The surface that the binder covered on this target, an AlpA family phage regulatory protein from Castellaniella sp., was made largely of loops. It took in an arginine-bearing stretch near the N-terminus, a central loop containing prolines and a tryptophan, and a patch toward the C-terminus that mixed nonpolar and charged side chains.

Target sequence: MRSNTQKPERTQQRPAVIALPSEGFCSIRALAQPSGCTPWGRSSLFSLIRQGRFPAPERFSARCTRWRVEEIRRYLEDPRAWELAHAPQGSHAEAA

The starting design was a helical minibinder of 90 residues: NNMSPSERELEALRFAIVDLMEEFGDFALREARARGDEEDVLLTQNFLALLDEWREGKMSWAYAEVVIEHFIKERPKVYREFLRERARRQ

The two are predicted to dock like this:
């Protein structure tokens, strides 16, 4: 069996964006490109985390890192506002 | 409803921007396929899927702006070519 539908313009060739669970935790695959809900790849995402510009994960082990879905949703509502509220002053004040 | 005329104009501009970005996404997708760049095909499909989420009310404009900015920033040459081709059509 081939593809069951040909391509409508925009929706038929894209990989599914992994849906975030309604609650709990999600993995990097739900966040990072190409399957995730953010426009960043893994390396960029962790760079943003270090800068305090994206929600920090909870580290379960060296190879198991998870994000609270509620924090991701708050971020996605307004990333710029989230950054202003969580990253610039808290991180800089802590360092200084 | 409670929206001022300038707020209504802003909303209309956001829809027009997303219409334009969908055209760009389609152009970028064709370019990536023509070059056999399968990774860029997947990334471009993800971009288009995220724009759909905005149209469906699942995404704020503030987030859509970040998505759009990042997509263009990673493809400055393709974006200029898109705009040039579009200008020729008027």
């Amino acid at each position: 069996m081939r593809s069951n539908t040909q391509k409508p313009e925009r929706t038929q060739q894209r990989p599914a964006v992994i849906a975030l669970p309604s609650e709990g935790f999600c993995s990097i695959r739900a966040l990072a490109q190409p399957s995730g809900c953010t426009p960043w790849g893994r390396s960029s995402l962790f760079s943003l985390i270090r800068q305090g510009r994206f929600p920090a994960p909870e580290r379960f082990s060296a190879r198991c890192t998870r994000w609270r879905v509620e924090e991701i949703r708050r971020y996605l509502e307004d990333p710029r506002a989230w950054e202003l509220a969580h990253a610039p002053q808290g991180s800089h004040a802590e360092a200084a | 409803n409670n929206m001022s005329p300038s707020e209504r104009e802003l909303e209309a501009l956001r829809f027009a921007i997303v219409d334009l970005m969908e055209e760009f996404g389609d152009f970028a997708l064709r370019e990536a396929r023509a070059r056999g760049d399968e990774e860029d095909v997947l990334l471009t499909q993800n971009f288009l899927a995220l724009l759909d989420e905005w149209r469906e009310g699942k995404m704020s404009w503030a987030y859509a702006e970040v998505v759009i900015e990042h997509f263009i920033k990673e493809r400055p040459k393709v974006y200029r070519e898109f705009l040039r081709e579009r200008a020729r059509r008027q």

The binder's second helix lay against target residues Gln13 to Pro15 and Gln33 to Cys37, while its third helix met Cys37 to Trp40 and Leu76 to Pro79. All structures and binding outcomes here were computational predictions, not experimental measurements. Each mutant was built from the best design so far, called the incumbent, and compared with it. Substitutions always refer to the binder.

The first mutant combined Q45R, N46F and L50Q on helix 2. Binder Gln45 had lain against the target's Gln13, Arg14 and Pro15, Asn46 had hydrogen-bonded to target Gln33 and the backbone of Pro34 and Gly36, and Leu50 had touched target Cys37. The mutant ranked lower, and the starting design remained the incumbent. No reliable bound arrangement emerged. Lost hydrogen bonds, a positive charge near Arg14 and a polar group at a nonpolar contact were all possible causes.

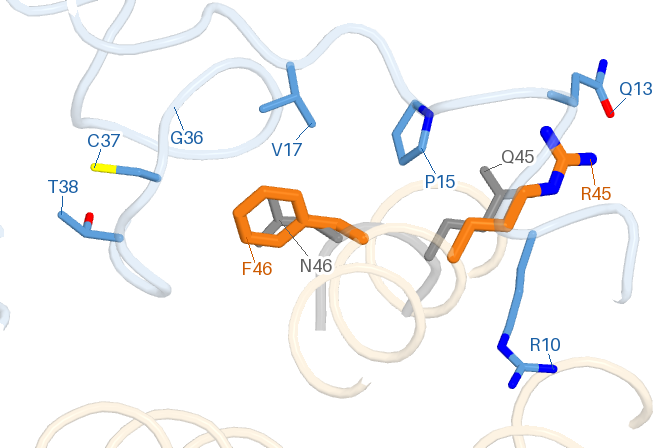
Binder substitutions N46F and Q45R are shown with target Gln13, Pro15 and Gly36, with old side chains gray, new ones orange and target residues blue. The close-ups each come from a single predicted structure, whose polar contacts are dashed; the description keeps to bonds found in a majority of the models.

The next mutant carried E53L and V67L. Binder Glu53, on helix 2, had only grazed target Val17, and Val67, on helix 3, had rested on target Pro39. The pair was predicted to be advantageous and was carried forward. Leu67 still rested on Pro39 and Leu53 made no lasting contact, while binder Glu22 lost its salt bridge to target Arg10 and binder Tyr63 lost touch with Pro39. These contacts did not explain the gain, although leucine's preference for helices may have helped.

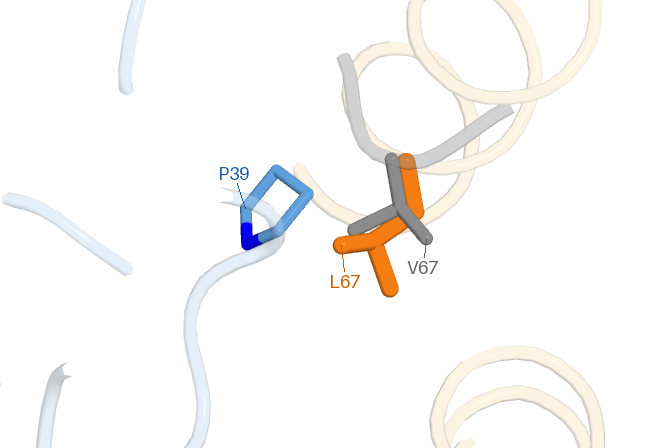
Binder substitution V67L is shown beside target Pro39.

Y63M was made alone on helix 3, where the tyrosine had hydrogen-bonded to the backbone of target Cys37 and leaned on target Leu76 and Pro79. This mutant was predicted to bind more tightly and became the incumbent. Met63 gave up the hydrogen bond but kept the nonpolar contacts, and binder Leu53 now reached target Val17. A flexible side chain probably fitted here more easily than a rigid ring, letting the helices settle against the target.

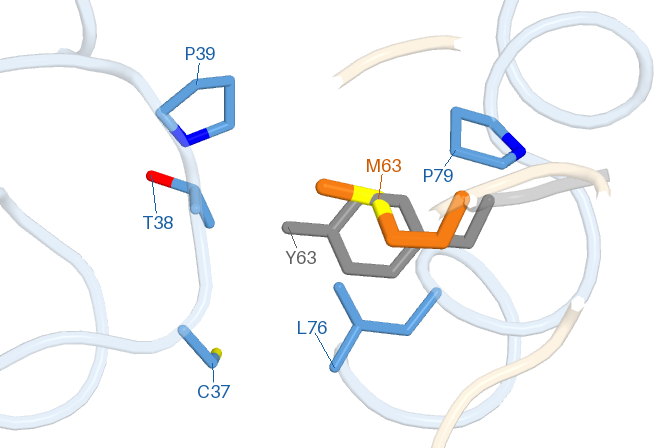
Binder substitution Y63M is shown with target Cys37, Pro39, Leu76 and Pro79.

N46W, M63L and H70L came together. Binder Asn46 had supplied hydrogen bonds to the target's central loop, Met63 had touched target Leu76 and Pro79, and His70 had lain on target Pro39. The combination was predicted to be severely damaging and was discarded. The binder could not be placed with confidence. A bulky indole in place of a small, hydrogen-bonded amide was a plausible cause, but the leucines could not be cleared.

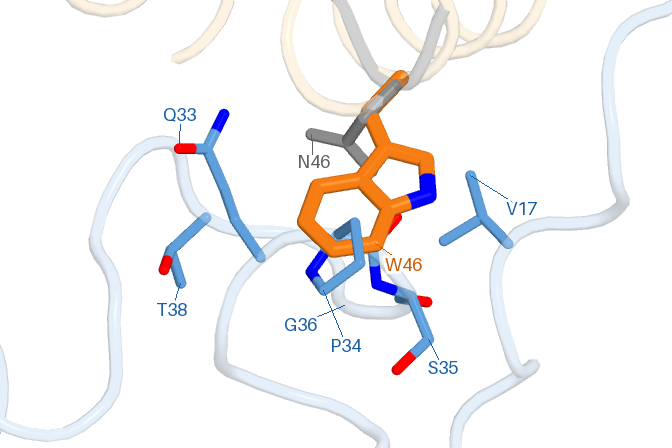
Binder substitution N46W is overlaid on the incumbent's pose, near target Gln33, Pro34 and Gly36.

Another mutant paired L10E with N46S. Binder Leu10, on helix 1, had no persistent contact with the target, whereas Asn46 bonded to target Gln33, Pro34 and Gly36. The change was expected to reduce affinity, so the incumbent stayed. Ser46 retained the backbone hydrogen bond to Pro34 but lost those to Gln33 and Gly36, and Glu10 remained out of contact. Either the shorter reach of serine or an effect of Glu10 on the binder's own fold could have been responsible.

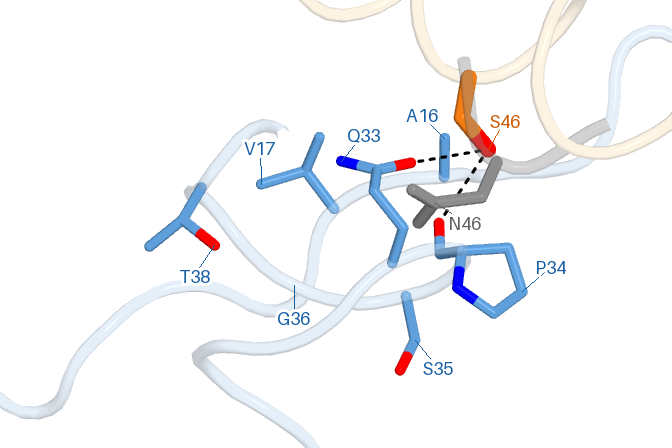
Binder substitution N46S is shown with target Gln33, Pro34 and Gly36.

N46S then appeared with L67V, changing the same hydrogen-bonding asparagine and the binder leucine that sat on target Pro39. This pair was predicted to be tolerated, ranking about level with the incumbent without replacing it. Here Ser46 bonded to both Gln33 and Pro34 of the target, and Val67 kept the Pro39 contact. A small hydrogen-bond donor therefore seemed able to do much of the asparagine's work, which cautioned against blaming serine alone for the previous result.

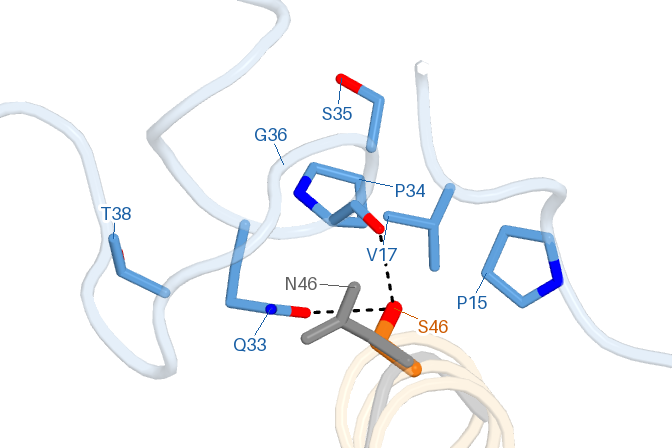
Binder substitution N46S is shown among target residues Gln33 to Gly36.

The following mutant brought in D52L, V66I and L67F. Binder Asp52 had been in marginal contact with target Thr11 and Arg14, Val66 had nestled against target Trp40 and Pro79, and Leu67 had touched target Pro39. It ranked far lower and was dropped. With no dependable model of the complex, the cause remained uncertain. Enlarging neighboring side chains on helix 3 may have crowded the interface, and removing an acid near an arginine may have added to the cost.

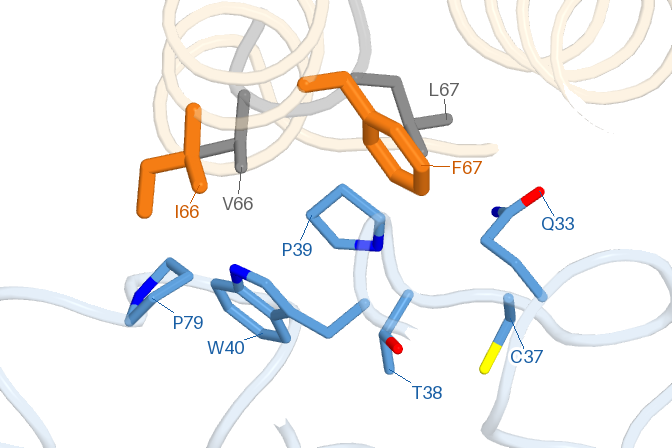
Binder substitutions V66I and L67F are shown with target Pro39, Trp40 and Pro79.

D26S, L42A and A62V touched each of the three helices. Binder Asp26 had no regular partner on the target, Leu42 had brushed target Pro34, and Ala62 had sat against target Asp78. Together they were predicted to destabilize the complex greatly, and none was kept. Ser26 made no contact, Ala42 rested on Pro34, and Val62 reached target Pro79 as well as Asp78, while binder Val66 lost Pro79. The branched side chain at 62 may have propped helix 3 away from the surface, though its effect was not isolated.

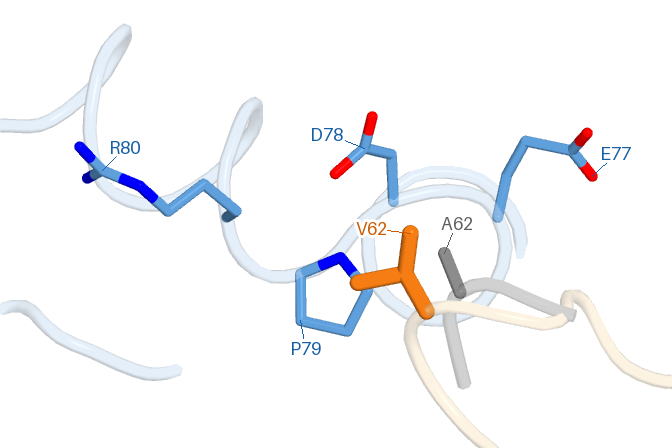
Binder substitution A62V is shown with target residues Glu77 to Arg80.

A49S, L50M and W54Y all fell on helix 2. Binder Ala49 had touched target Arg14, Leu50 had contacted target Val17 and Cys37, and Trp54 had made no sustained contact. The set was expected to enhance affinity, and this mutant took over as incumbent. Ser49 formed a hydrogen bond to the backbone of target Pro15, Met50 stayed on Cys37, and Tyr54 remained off the target, while binder Leu67 loosened from target Pro39. Pairing a small hydroxyl with exposed backbone was an attractive explanation, but the credit belonged to the three substitutions jointly.

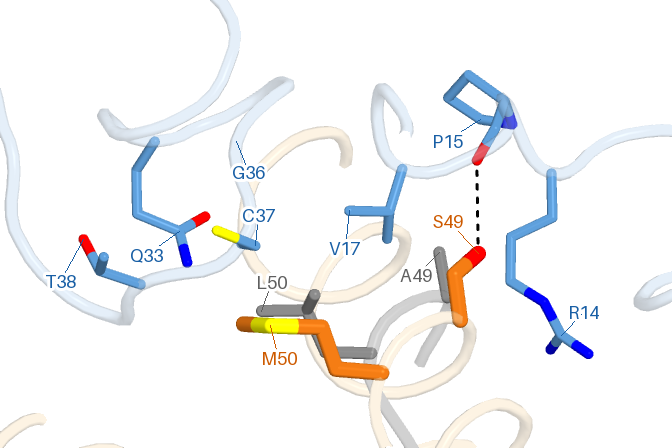
Binder substitutions L50M and A49S are shown with target Arg14, Pro15, Val17 and Cys37.

N46D altered only the binder amide that bonded to target Gln33 and the backbone of Pro34 and Gly36. The mutant was predicted to bind far more weakly and was rejected. No trustworthy pose was found. Aspartate is almost the same size as asparagine, but it is charged and its side chain cannot normally donate a hydrogen bond. The likely lesson was that the loop's backbone carbonyls needed a neutral donor, which also fitted the earlier tolerance of serine.

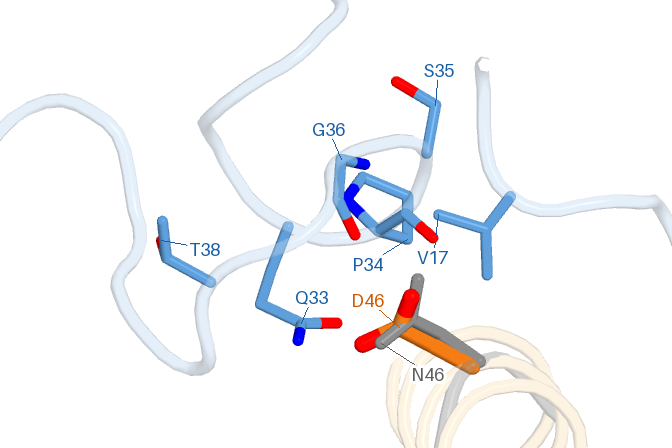
Binder substitution N46D is superimposed on the incumbent's pose, beside target Gln33, Pro34 and Gly36.

Q45K and L48V changed the part of helix 2 where binder Gln45 lay on target Arg14 and Pro15 and binder Leu48 also touched Arg14. The pair was expected to reduce affinity sharply, leaving the incumbent in place. Neither new residue held on to the target. Binder Ser49 and Asn46 also lost their bonds to target Pro15 and Gly36, respectively, and Leu42 left target Pro34. Lysine may have repelled Arg14, while valine is shorter than leucine and less suited to a helix.

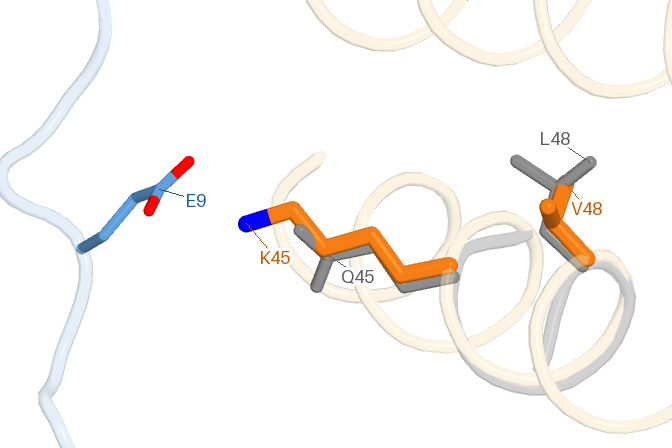
Binder substitutions Q45K and L48V are shown near target Glu9, with the earlier binder superimposed on the mutant's pose.

V66W and H70W placed tryptophans a turn apart on helix 3. Binder Val66 had fitted against target Trp40, Pro79 and Arg80, and His70 against target Pro39 and Trp40. The mutant ranked far below the incumbent and was set aside. Its binding mode could not be established. Although aromatic rings can stack favorably with a target tryptophan, this surface probably lacked room for so much added bulk.

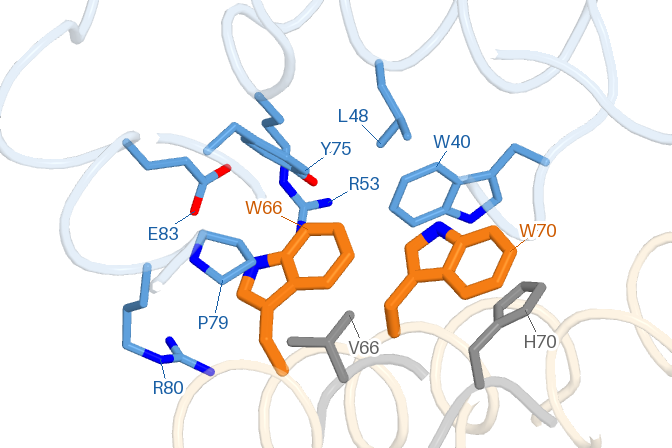
Binder substitutions V66W and H70W are shown with target Trp40, Pro79 and Arg80.

A62I tested in isolation the binder alanine that sat against target Asp78. It was predicted to be damaging, and alanine was retained. Ile62 touched target Asp78, Pro79 and Arg80, and binder Met50 gained contact with target Thr38, so a broader interface did not mean a better design. As with valine earlier, a branched nonpolar group may have fitted poorly where the helix passed close to a charged surface.

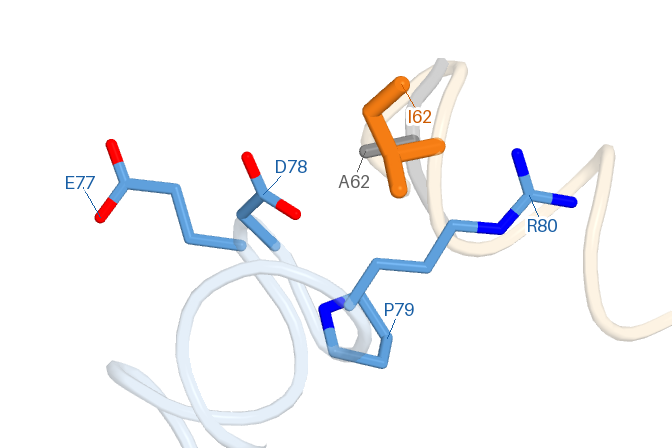
Binder substitution A62I is shown with target Asp78, Pro79 and Arg80.

L42F, V66I and H70I were introduced together. Binder Leu42 had rested on target Pro34, Val66 on target Trp40, Pro79 and Arg80, and His70 on target Pro39 and Trp40. The mutant was predicted to bind much more weakly and was not kept. Phe42 and Ile70 had the same partners as their predecessors, and Ile66 lost only Arg80. So small a change in contacts did not account for so large a fall.

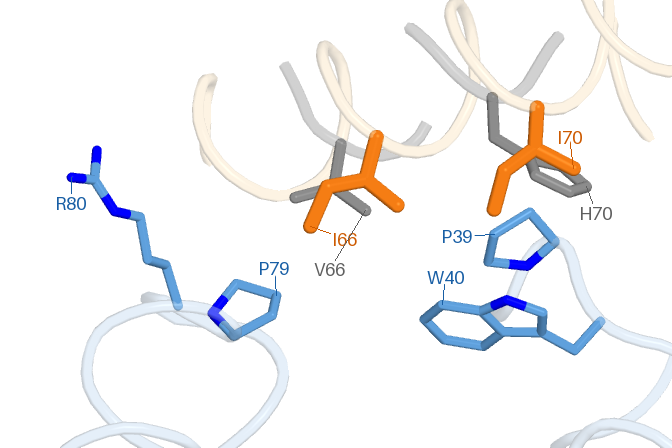
Binder substitutions V66I and H70I are shown with target Pro39, Trp40, Pro79 and Arg80.

E69Q neutralized a helix 3 glutamate that had formed a salt bridge with target Arg80. The substitution was predicted to be tolerated, with essentially no change in rank, and the incumbent kept its glutamate. Gln69 hydrogen-bonded to the same arginine. A polar partner apparently sufficed, perhaps because water weakens salt bridges at the edge of an interface.

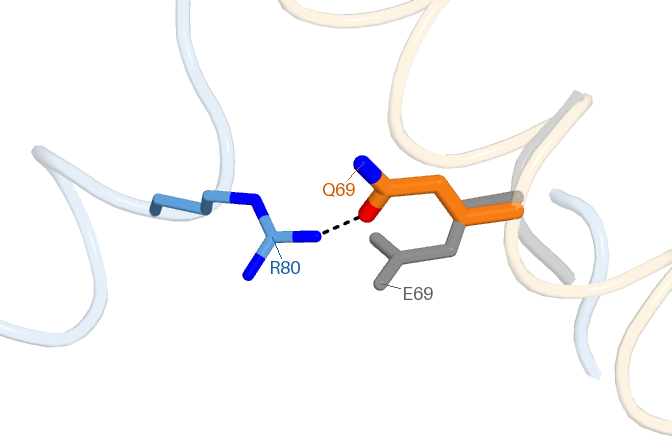
Binder substitution E69Q is shown beside target Arg80.

E69Q was then joined by S49W and V66R. Binder Ser49 had bonded to the backbone of target Pro15, Val66 had met target Trp40, Pro79 and Arg80, and Glu69 had paired with Arg80. The trio was predicted to destabilize the complex severely and was abandoned. No convincing bound structure resulted. Since E69Q alone had been neutral, suspicion fell on the large ring at the close approach to Pro15 and on the positive charge in a largely nonpolar site beside Arg80.

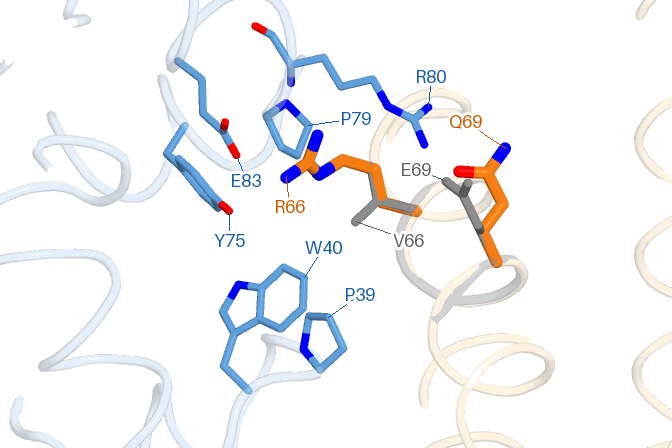
Binder substitutions V66R and E69Q are laid onto the incumbent's pose, with target Trp40, Pro79 and Arg80.

D26N was combined with L67F. In this incumbent, binder Asp26 formed a salt bridge with target Arg10, and Leu67 only skimmed target Pro39. The mutant ranked much lower, and both substitutions were discarded. Asn26 lost the target, while Phe67 spread over target Cys37, Thr38 and Pro39. Binder Met50 shifted from Cys37 to target Val17, Leu53 left Val17, and Met63 left Pro39. The ring seemed to have displaced its neighbors, although the lost salt bridge could also have mattered.

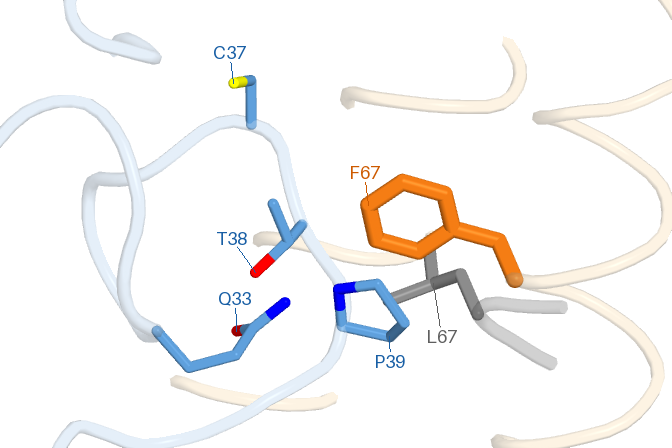
Binder substitution L67F is shown with target Cys37, Thr38 and Pro39.

N46D, M50E and A62R placed charges at interface positions. Binder Asn46 had bonded to the target's central loop, Met50 had covered target Cys37, and Ala62 had touched target Asp78. A large loss of affinity was predicted, and the incumbent stood. The binder again had no well-defined placement. N46D had produced such a result by itself, so little could be learned about the other substitutions.

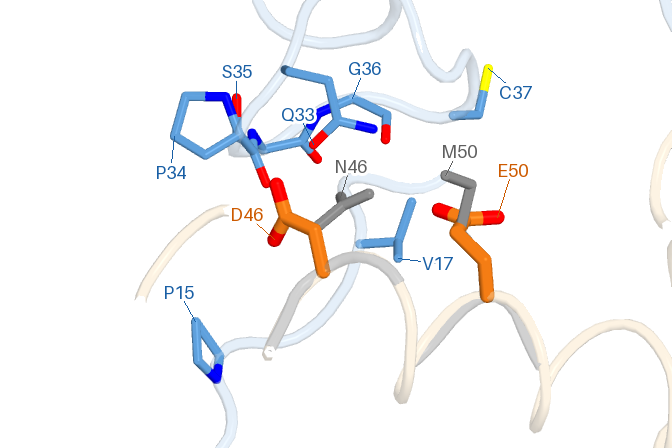
Binder substitutions N46D and M50E are overlaid on the incumbent's pose, with target Gln33, Pro34, Gly36 and Cys37.

A62R was also tried with D26V and H70F. Binder Ala62 had adjoined target Asp78, Asp26 had paired with target Arg10, and His70 had lain on target Pro39 and Trp40. This mutant was predicted to bind more weakly and was not adopted. Arg62 touched Asp78 without forming a salt bridge, Val26 made no contact, and Phe70 kept the histidine's partners, while binder Leu43 lost target Pro34. An existing charge pair had been lost with no new one gained, which may have contributed.

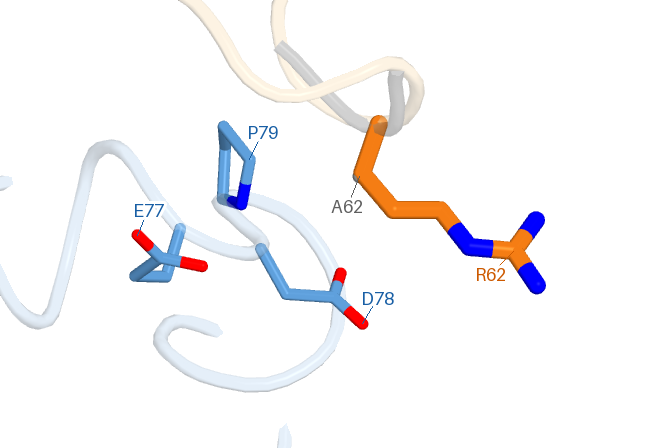
Binder substitution A62R is shown with target Glu77, Asp78 and Pro79.

The best design overall carried A49S, L50M, E53L, W54Y, Y63M and V67L. It ranked far higher than the starting design, and its interface was predicted with confidence.

Final sequence: NNMSPSERELEALRFAIVDLMEEFGDFALREARARGDEEDVLLTQNFLSMLDLYREGKMSWAMAEVLIEHFIKERPKVYREFLRERARRQ

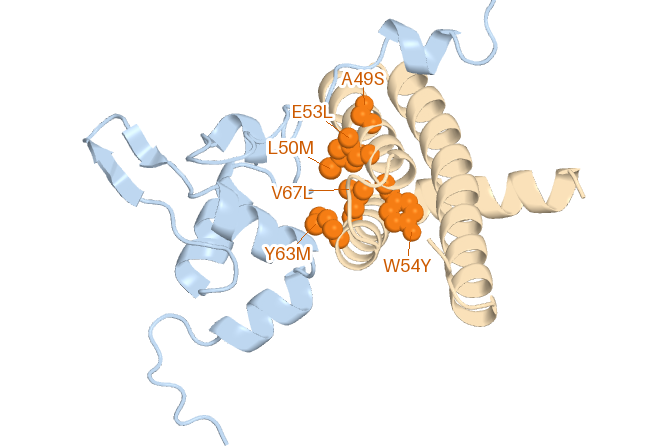
The whole final complex is shown with the target pale blue, the binder pale orange and the side chains that differ from the start as orange spheres.

On helix 2, the predictions favored a small, neutral hydrogen-bond donor at binder position 46, facing target Gln33, Pro34 and Gly36. Asparagine served best overall, serine was tolerated in one setting, and aspartate was strongly disfavored. Around it, the preferred design had Ser49 bonded to the backbone of target Pro15, Gln45 and Leu48 against target Arg14, and nonpolar Leu42, Leu43, Met50 and Leu53 covering target Pro34, Cys37 and Val17.

On helix 3 and the loop before it, the predictions favored a close fit. Binder Ser60 bonded to the backbone of target Leu76 and Glu77, a small Ala62 faced Asp78, a flexible Met63 spanned Pro39, Leu76 and Pro79, and Val66 and His70 met Trp40. At the rim, binder Asp26 and Asp52 paired with target Arg10 and Arg14, and Glu65 and Glu69 with Arg80, although glutamine did about as well at 69. The changes to avoid, by these predictions, were a negative charge at binder position 46 and added bulk at 62. On the weaker evidence of combined substitutions, they also included large rings at 46, 49 or 67, anything bigger than valine at 66, and positive charges facing the target's arginines.